The binder covered the face of a β-sheet on an Immunity protein 52 domain-containing protein, along with neighbouring loops, the target's N-terminal tail and a helical patch rich in arginine and lysine. It was a 63-residue minibinder with four strands and a C-terminal helix. All structures and changes in binding described here were predicted by computation, and none was measured.

Target sequence: MIDLHAPTVIGYWHDRSQSVDRPRSAEDLAATTRAFLDTLAAIDPALVPELLLLGEHQSGHPADLSIEGLRRIYHRRKQDDPPSGSYVSGYSVHLVHPDHRQRQSVSFSVGATAGTNVVHVTLPRPEHAVGDASELLTARVGDAVLKAILDHWNATEAHWDLEKYSRPQRDLVLGKASSTSWTERREARKRWAKELQIGWETLIPPQVPLDRTLLPAVADIETVTAGTLVRLGDAPLDVDFEDILDLRRALGYPT

Starting binder, the first running best: DNYKLFVPFVQYKNTIYLAYVYINDEGDEDDTDDIIIKLIKKGGNPSTPEKEKKIKDFLKKYF

A model of the two together, with the target as the first chain:
């Protein structure tokens, strides 16, 4: 059984803007990563417990996460270029909770100049979030983490993701796997790939049309430098799917 | 070719992965690889080529 449970805050940016002419240096990436981790700690120290560096040997181990230590880590973690040669790869660095059952992590696939970059913060599973960890699943923390991604990494797309929100949307566009031929799914994937990923909080880039008159009553809208943030209520774990459908209609997506 | 990235968190037989799923969003009819999947073990039991194949096959159907 394959299981997609943990909430995540994801920001990413695409090569279409061509925002840099060549790869960012390991020094620059290390400084950005350290500042981002410091911001996460300021939001809530539980976001960044004594994180372990995920090794190539499939286990996490202690590592020097100072700027100098991160610089050395980035030098070692360059991703392979794709077989097509379609872009220059960046770096892949993954920091994991010391208790592997917690599922919390902070992952960086960054520094690509012509491909997709991503920063991915995995939050505790809702069924295991007790005590201090339950605070990490609030609107306050979710919004702050997403904004930290925008501020430090200049992400152009971002959302607070949970499978119970994303899976029904995928099924709307692709059809359920049991009822759709491979050929039909392949064509539908192209349509799915053009959509913004909608969650409890979604960044709408400024070039993406949004019909605000179609937004649900619960929508809380905030203009930021990167575009418009749309939050679907004040409880990230308790979003009504009808409100997600309203946002889809506001974006012109299938419902 | 441009790729849309999805990053699902995946668990199979007590092995935990982060999956990078790249889907070509502007390819033409002649594209041979419209989905590329990269798996990163995050925890749990050891990863094996057989587990990775099962997960990749599932994700190709899932996405």
């Amino acid at each position: 059984m394959i299981d997609l449970h943990a909430p995540t805050v994801i920001g990413y940016w695409h090569d279409r803007s061509q925002s840099v002419d060549r790869p960012r240096s390991a020094e620059d990436l290390a400084a950005t990563t350290r500042a981002f981790l410091d911001t996460l700690a300021a939001i809530d120290p539980a976001l960044v417990p004594e994180l372990l560096l995920l090794g190539e040997h499939q286990s996490g181990h202690p590592a020097d996460l100072s700027i100098e230590g991160l610089r050395r880590i980035y030098h070692r973690r360059k991703q392979d270029d794709p077989p097509s040669g379609s872009y220059v790869s960046g770096y892949s660095v993954h920091l994991v909770h010391p208790d592997h059952r917690q599922r919390q992590s902070v992952s960086f696939s960054v520094g690509a100049t012509a491909g997709t970059n991503v920063v991915h913060v995995t939050l505790p599973r809702p069924e295991h979030a007790v005590g201090d960890a339950s605070e990490l699943l609030t609107a306050r923390v979710g919004d702050a983490v997403l904004k930290a991604i925008l501020d430090h990494w200049n992400a152009t797309e971002a959302h607070w993701d949970l499978e119970k929100y994303s899976r029904p949307q995928r099924d709307l566009v692709l059809g359920k796997a049991s009822s759709t031929s491979w050929t039909e799914r392949r064509e539908a994937r192209k349509r799915w790939a053009k959509e913004l990923q909608i969650g409890w909080e979604t960044l709408i880039p400024p070039q993406v049309p949004l019909d605000r008159t179609l937004l649900p009553a619960v929508a809380d809208i905030e203009t930021v430098t990167a575009g418009t943030l749309v939050r679907l209520g004040d409880a990230p774990l308790d979003v009504d799917f009808e409100d997600i459908l309203d946002l889809r209609r506001a974006l012109g997506y299938p419902t | 070719d441009n790729y849309k990235l999805f990053v699902p968190f995946v668990q199979y037989k007590n092995t935990i992965y982060l999956a990078y799923v790249y889907i070509n969003d502007e390819g033409d009819e002649d594209d041979t690889d419209d989905i590329i999947i990269k798996l990163i073990k995050k925890g749990g039991n050891p990863s094996t080529p057989e587990k990775e194949k099962k997960i990749k096959d599932f994700l190709k159907k899932y996405f």

## Variant 1

Q11S/Y20K/E26D/F63S ranked lower than the start. In the starting binder, Y20 on strand 3 had rested on target H94, S109 and V118, Q11 had hydrogen-bonded to target D3 and R103, and the F63 backbone to target R189. Binder E26 had no regular partner. The variant could not be placed reliably on the target. Putting a charge where an aromatic ring had covered the sheet was a plausible cost, though it was not tested alone.

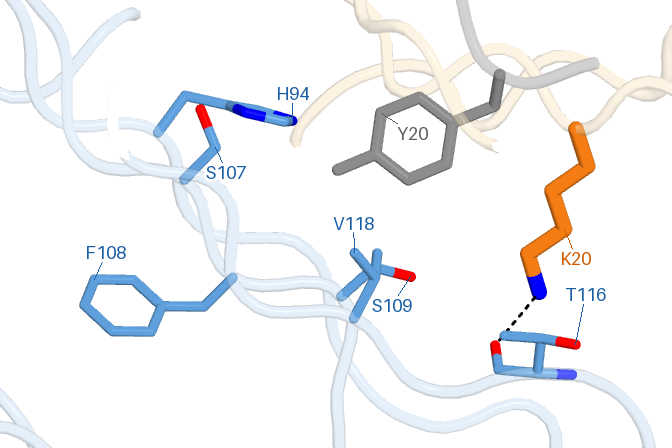
Y20K near target H94, S109 and V118, with the old side chain gray, the new one orange and target residues blue. Each close-up shows one of several predicted models, with close polar atoms joined by dashes; the description keeps to bonds found in a majority of the models.

## Variant 2

L5I/D25I/D31S/K54I was level with the start by the score. On binder strand 1, I5 kept leucine's packing against target T116 and V118 and added packing and a backbone hydrogen bond with target Y12. Binder I25 reached target K194 as well as A193. Against that, S31 lost the backbone bond to target R186, I54 made no lasting contact, and binder strand 2 lost contacts with the target's tail. Gains and losses may have cancelled, and nothing was kept.

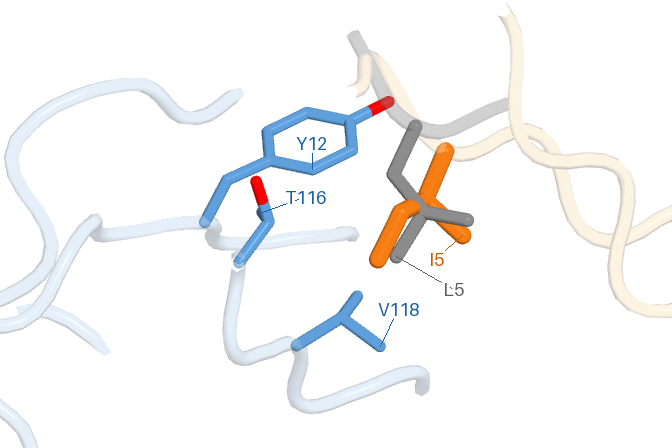
L5I beside target Y12, T116 and V118.

## Variant 3

Y62I/F63D was expected to reduce affinity relative to the start. At the end of the binder helix, Y62 had lain against target L4 and R170 and hydrogen-bonded to target E163, while F63 had bonded to target R189 through its backbone. Isoleucine has neither the ring nor the hydroxyl of tyrosine, which may explain the decline, but the variant gave no trustworthy binding geometry to check this against.

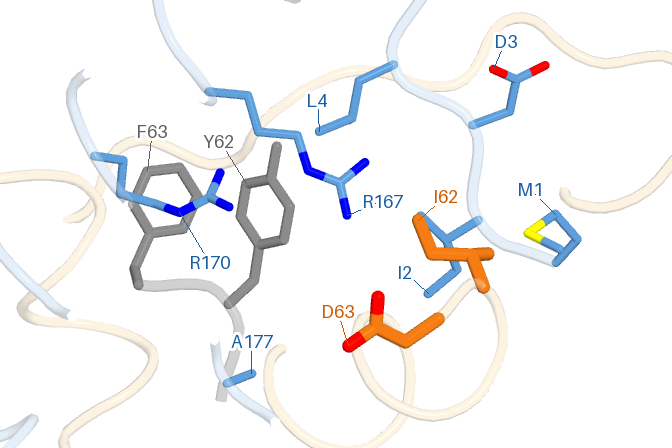
Y62I/F63D laid onto the earlier design's pose, near target L4, R167 and R170.

## Variant 4

With I40L/F58D, the ranking was essentially unchanged, and the start remained the running best. Binder L40 on strand 4 still met target H94 and also reached target E56. In the binder helix, D58 only grazed target I2, where phenylalanine had packed. The binder also shifted, gaining a salt bridge from its D1 to target R16 while shedding some packing elsewhere, so compensation may have hidden any cost of removing the ring.

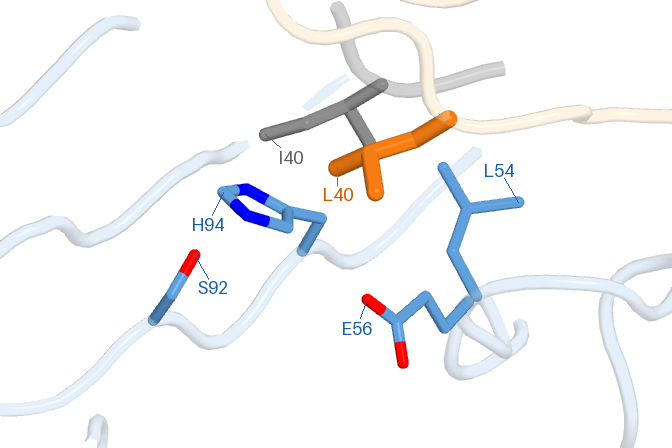
I40L among target L54, E56, S92 and H94.

## Variant 5

Y3E/D25G/K41I/F63I was expected to leave affinity about the same and was not carried forward. Binder position 3 still hydrogen-bonded to target T116, G25 gave up packing on target A193, and position 41 stayed at the fringe of the interface. The backbone bond from binder position 63 moved from target R189 to R185. The terminal aromatic ring therefore seemed dispensable, at least in this combination.

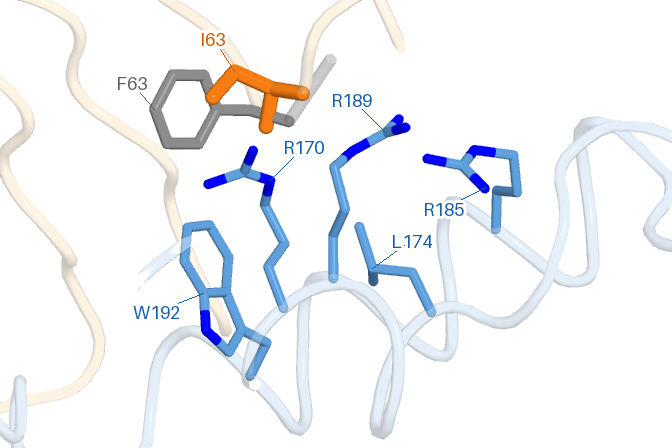
F63I near target R170, R185, R189 and W192.

## Variant 6

The single substitution F9S ranked higher than the start and became the running best. On binder strand 2, phenylalanine had leaned against target A6 and R103. Serine instead hydrogen-bonded to that arginine through both backbone and side chain. Elsewhere, binder Y12 picked up target M1, and binder G44 formed a backbone bond with target H100. A small polar residue probably suited this spot because it let the strand approach the arginine closely enough to bond.

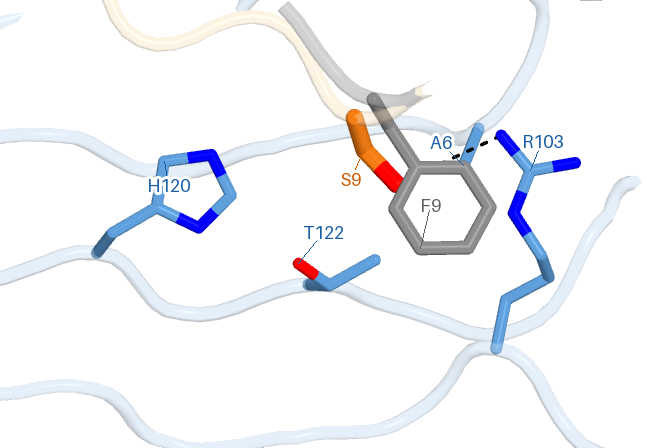
F9S with target A6, R103, H120 and T122.

## Variant 7

K41P/K42L/N45D/F58M was superior to variant 6 by the score, and all four substitutions joined F9S in the running best. On binder strand 4, K42 had contacted target V96 and hydrogen-bonded to target S105, whereas leucine lay against target H94 and V96, plausibly a better match for a ring and a nonpolar side chain. Binder P41 kept packing on target Q58 but lost a hydrogen bond to it, while the D45 backbone gained one. Binder M58 touched target M1 and I2 instead of I2 and L4. No single substitution could be given the credit.

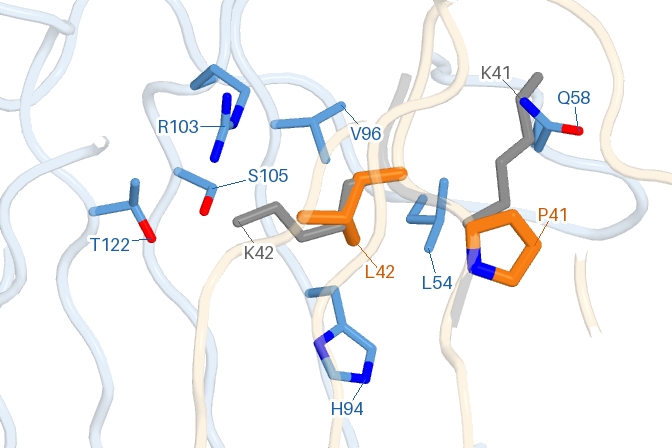
K42L and K41P near target Q58, H94, V96 and S105.

## Variant 8

I36H/P46N ranked lower than variant 7. Neither residue at binder position 36 held a persistent target contact, and both proline and asparagine at loop position 46 merely brushed target Q58, so the local contacts did not explain the result. Farther away, binder V7 lost its packing on target V118 and its backbone bond to target H120, which might reflect an indirect effect on the binder's shape.

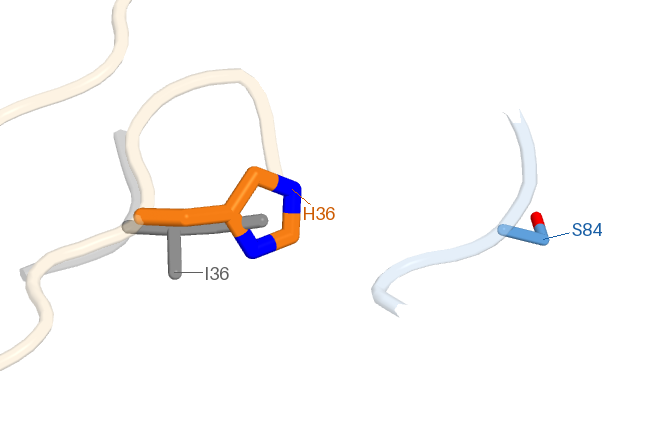
I36H with target S84.

## Variant 9

Q11R/D25K was expected to enhance affinity over variant 7, and both substitutions entered the running best. Binder R11 preserved the backbone pairing with target D3 and the packing on target R103, although it brought a positive charge close to target R125. In a binder loop, K25 settled against target A193, which aspartate had hardly reached, and binder Y20 gained a hydrogen bond to target S109. These gains may have outweighed any repulsion, but the two substitutions' contributions could not be separated.

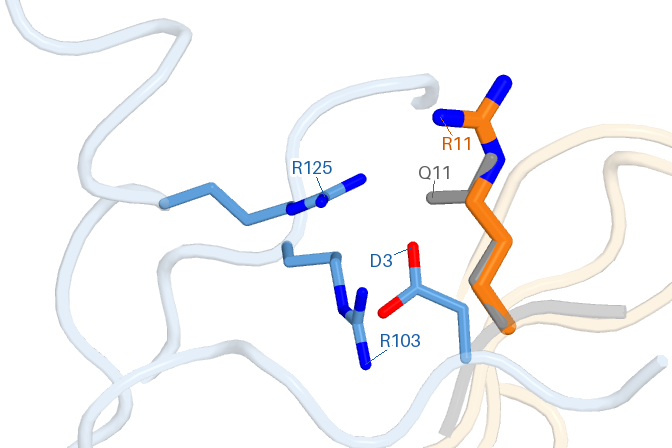
Q11R beside target D3, R103 and R125.

## Variant 10

Y20T was far inferior to variant 9 by the score. The binder's tyrosine had covered target H94 and S109 and hydrogen-bonded to the latter, while threonine made no stable contact. Binder I16 and G44 also lost contacts with target R101 and H100, respectively. Because this substitution came alone, the loss could be assigned to it. Threonine has a hydroxyl too, but was presumably too short to reach the target's sheet.

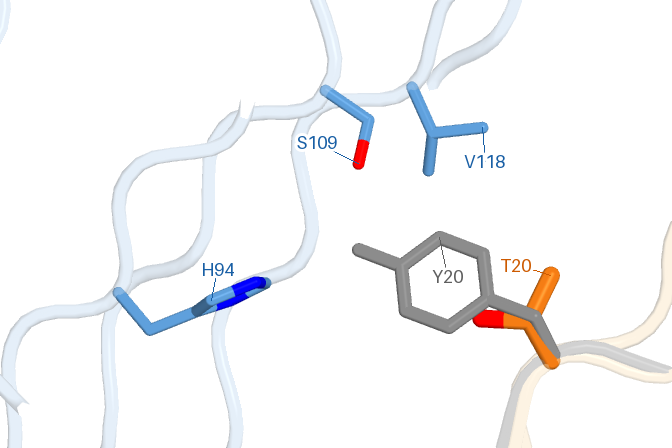
Y20T opposite target H94, S109 and V118.

## Variant 11

S9Y/I40H ranked far lower than the running best. Binder Y9 packed against target A6, R103 and T122, replacing serine's bonds with one to the R103 backbone. Binder H40 stayed on target H94 and added a hydrogen bond. Despite these new contacts, binder R11 lost its backbone pairing with target D3, and binder Y12 came off target I2. Renewed bulk at position 9 may have displaced strand 2, though a cost from the histidine could not be excluded.

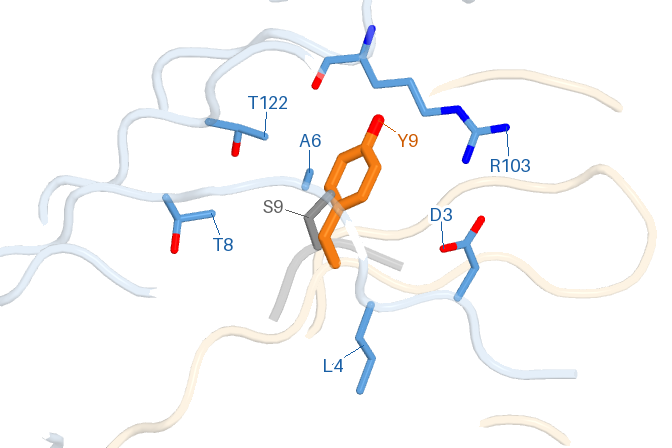
S9Y among target D3, A6, R103 and T122.

## Variant 12

For S9Y/R11Q/I16R/N24R, affinity was expected to fall below that of variant 9. Binder Y9 again traded serine's hydrogen bonds for packing on target R103 and T122, while Q11 bonded to that arginine and kept its pairing with target D3. Binder I16 had lain along target R101, Q102 and R103. Its replacement kept only the last of these and bonded to the target's H100 backbone, and binder R24 stayed peripheral. Losing the serine and adding positive charge beside a basic loop were both possible causes.

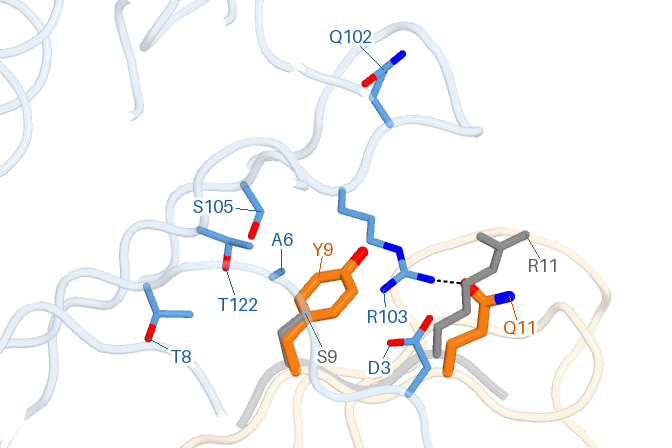
S9Y and R11Q near target D3, R103 and T122.

## Variant 13

By the score, L5Y/V7S was greatly inferior to the running best. Binder Y5 still packed against target Y12, T116 and V118 but lost the backbone bonds to target Y12 and Q197. Binder S7 held on to target H120 but not V118. The larger ring may have pushed strand 1 out of position, while serine removed nonpolar cover from the sheet, and either could have been the main cost.

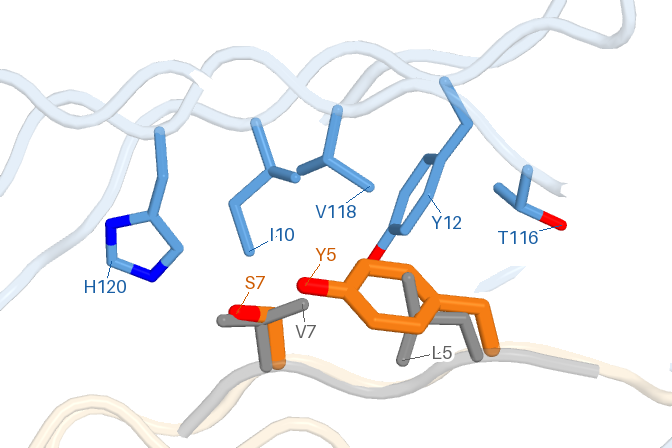
L5Y/V7S against target Y12, T116, V118 and H120.

## Variant 14

Y12V/K25D/P46N/S47Y was expected to reduce affinity sharply compared with variant 9. Binder Y12 had packed on target M1 and I2, which valine scarcely reached, and binder D25 lost the contact with target A193. In the loop after binder strand 4, N46 had no consistent partner, and Y47 exchanged a backbone bond to target Q58 for packing. Binder S9 also lost its bonds to target R103, so the damage may have been spread over several sites.

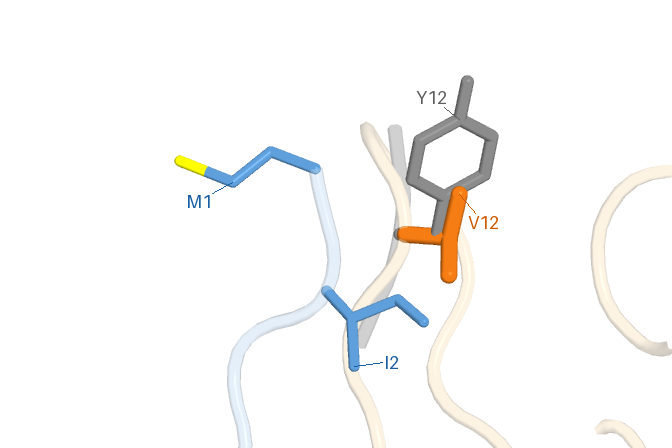
Y12V next to target M1 and I2.

## Variant 15

V7A/L18Q/L42K/P46V ranked below the running best. Binder A7 lost valine's packing on target V118 and H120, along with the backbone bond to the histidine, while Q18 still touched that ring. Binder K42 regained its bond to target S105 but left target H94 and V96 for L54, and binder position 46 remained marginal. Shortening one nonpolar side chain and making two others polar probably left the sheet less well covered.

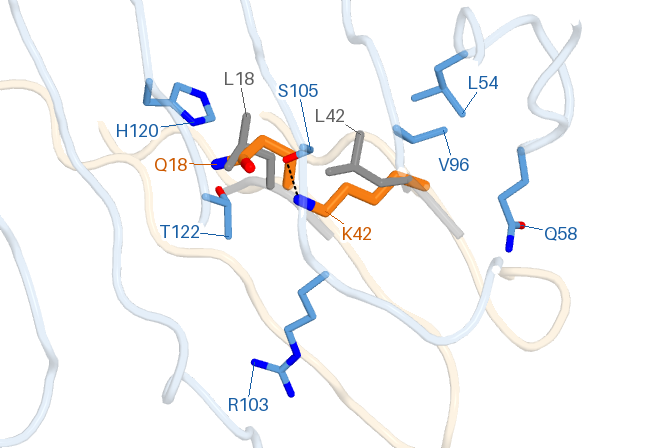
L42K and L18Q near target L54, V96, S105 and H120.

## Variant 16

S9W/I16W ranked much lower than variant 9. Binder S9 had hydrogen-bonded to target R103, and binder I16 had fitted along the target loop from R101 to R103. No dependable arrangement of the complex emerged, so the new contacts were unknown. Two tryptophans on neighbouring strands may simply have been too large for the space beside this loop.

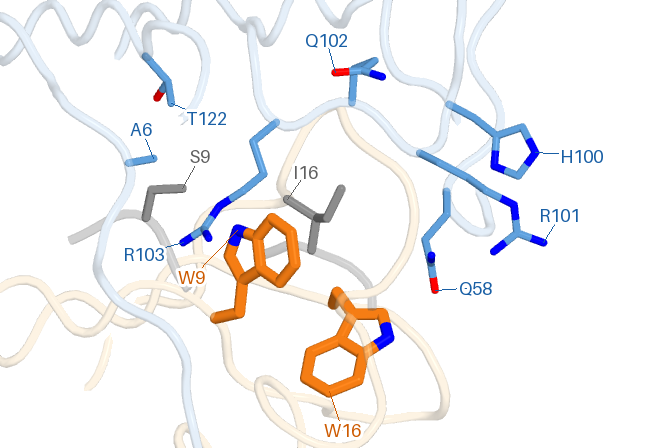
S9W/I16W laid onto the earlier design's pose, near target A6, R101, Q102 and R103.

## The final design and the target's preferences

Variant 9 was the best overall, carrying F9S/Q11R/D25K/K41P/K42L/N45D/F58M. It ranked far higher than the start, and its interface was predicted with confidence.

Final sequence: DNYKLFVPSVRYKNTIYLAYVYINKEGDEDDTDDIIIKLIPLGGDPSTPEKEKKIKDMLKKYF

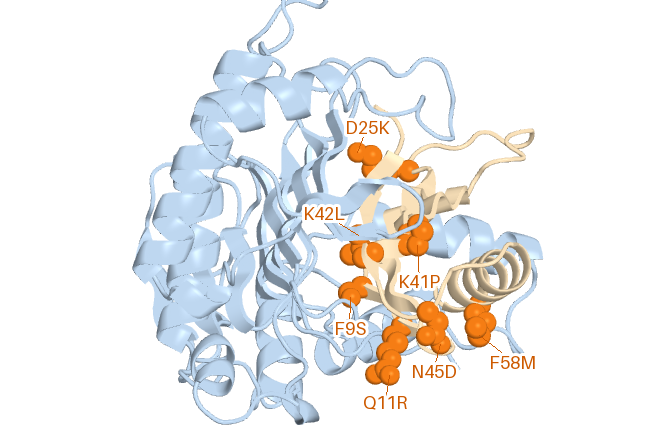
The final complex, with the target pale blue, the binder pale orange and side chains that differ from the start as orange spheres.

The predictions most clearly favored two binder residues, each tested by a single substitution: tyrosine at 20, long enough to reach target H94 and S109, and a small, hydrogen-bonding serine at 9 beside target R103. Less directly, combined substitutions favored medium-sized nonpolar side chains over the sheet, with binder L5 and V7 around target V118 and binder L42 on target H94 and V96. They also pointed to keeping the binder's aromatic Y12 and Y62 against the target's tail. Salt bridges from binder K4, D34 and D45 to target E157, R186 and R101, respectively, completed the modelled interface, though none was tested in isolation.

Binder positions 25, 40 and 58 appeared more tolerant of change. The predictions disfavored designs with a bulky aromatic at 9, a short side chain at 20, or smaller or more polar residues in place of the nonpolar cover on the sheet, even when new contacts appeared elsewhere.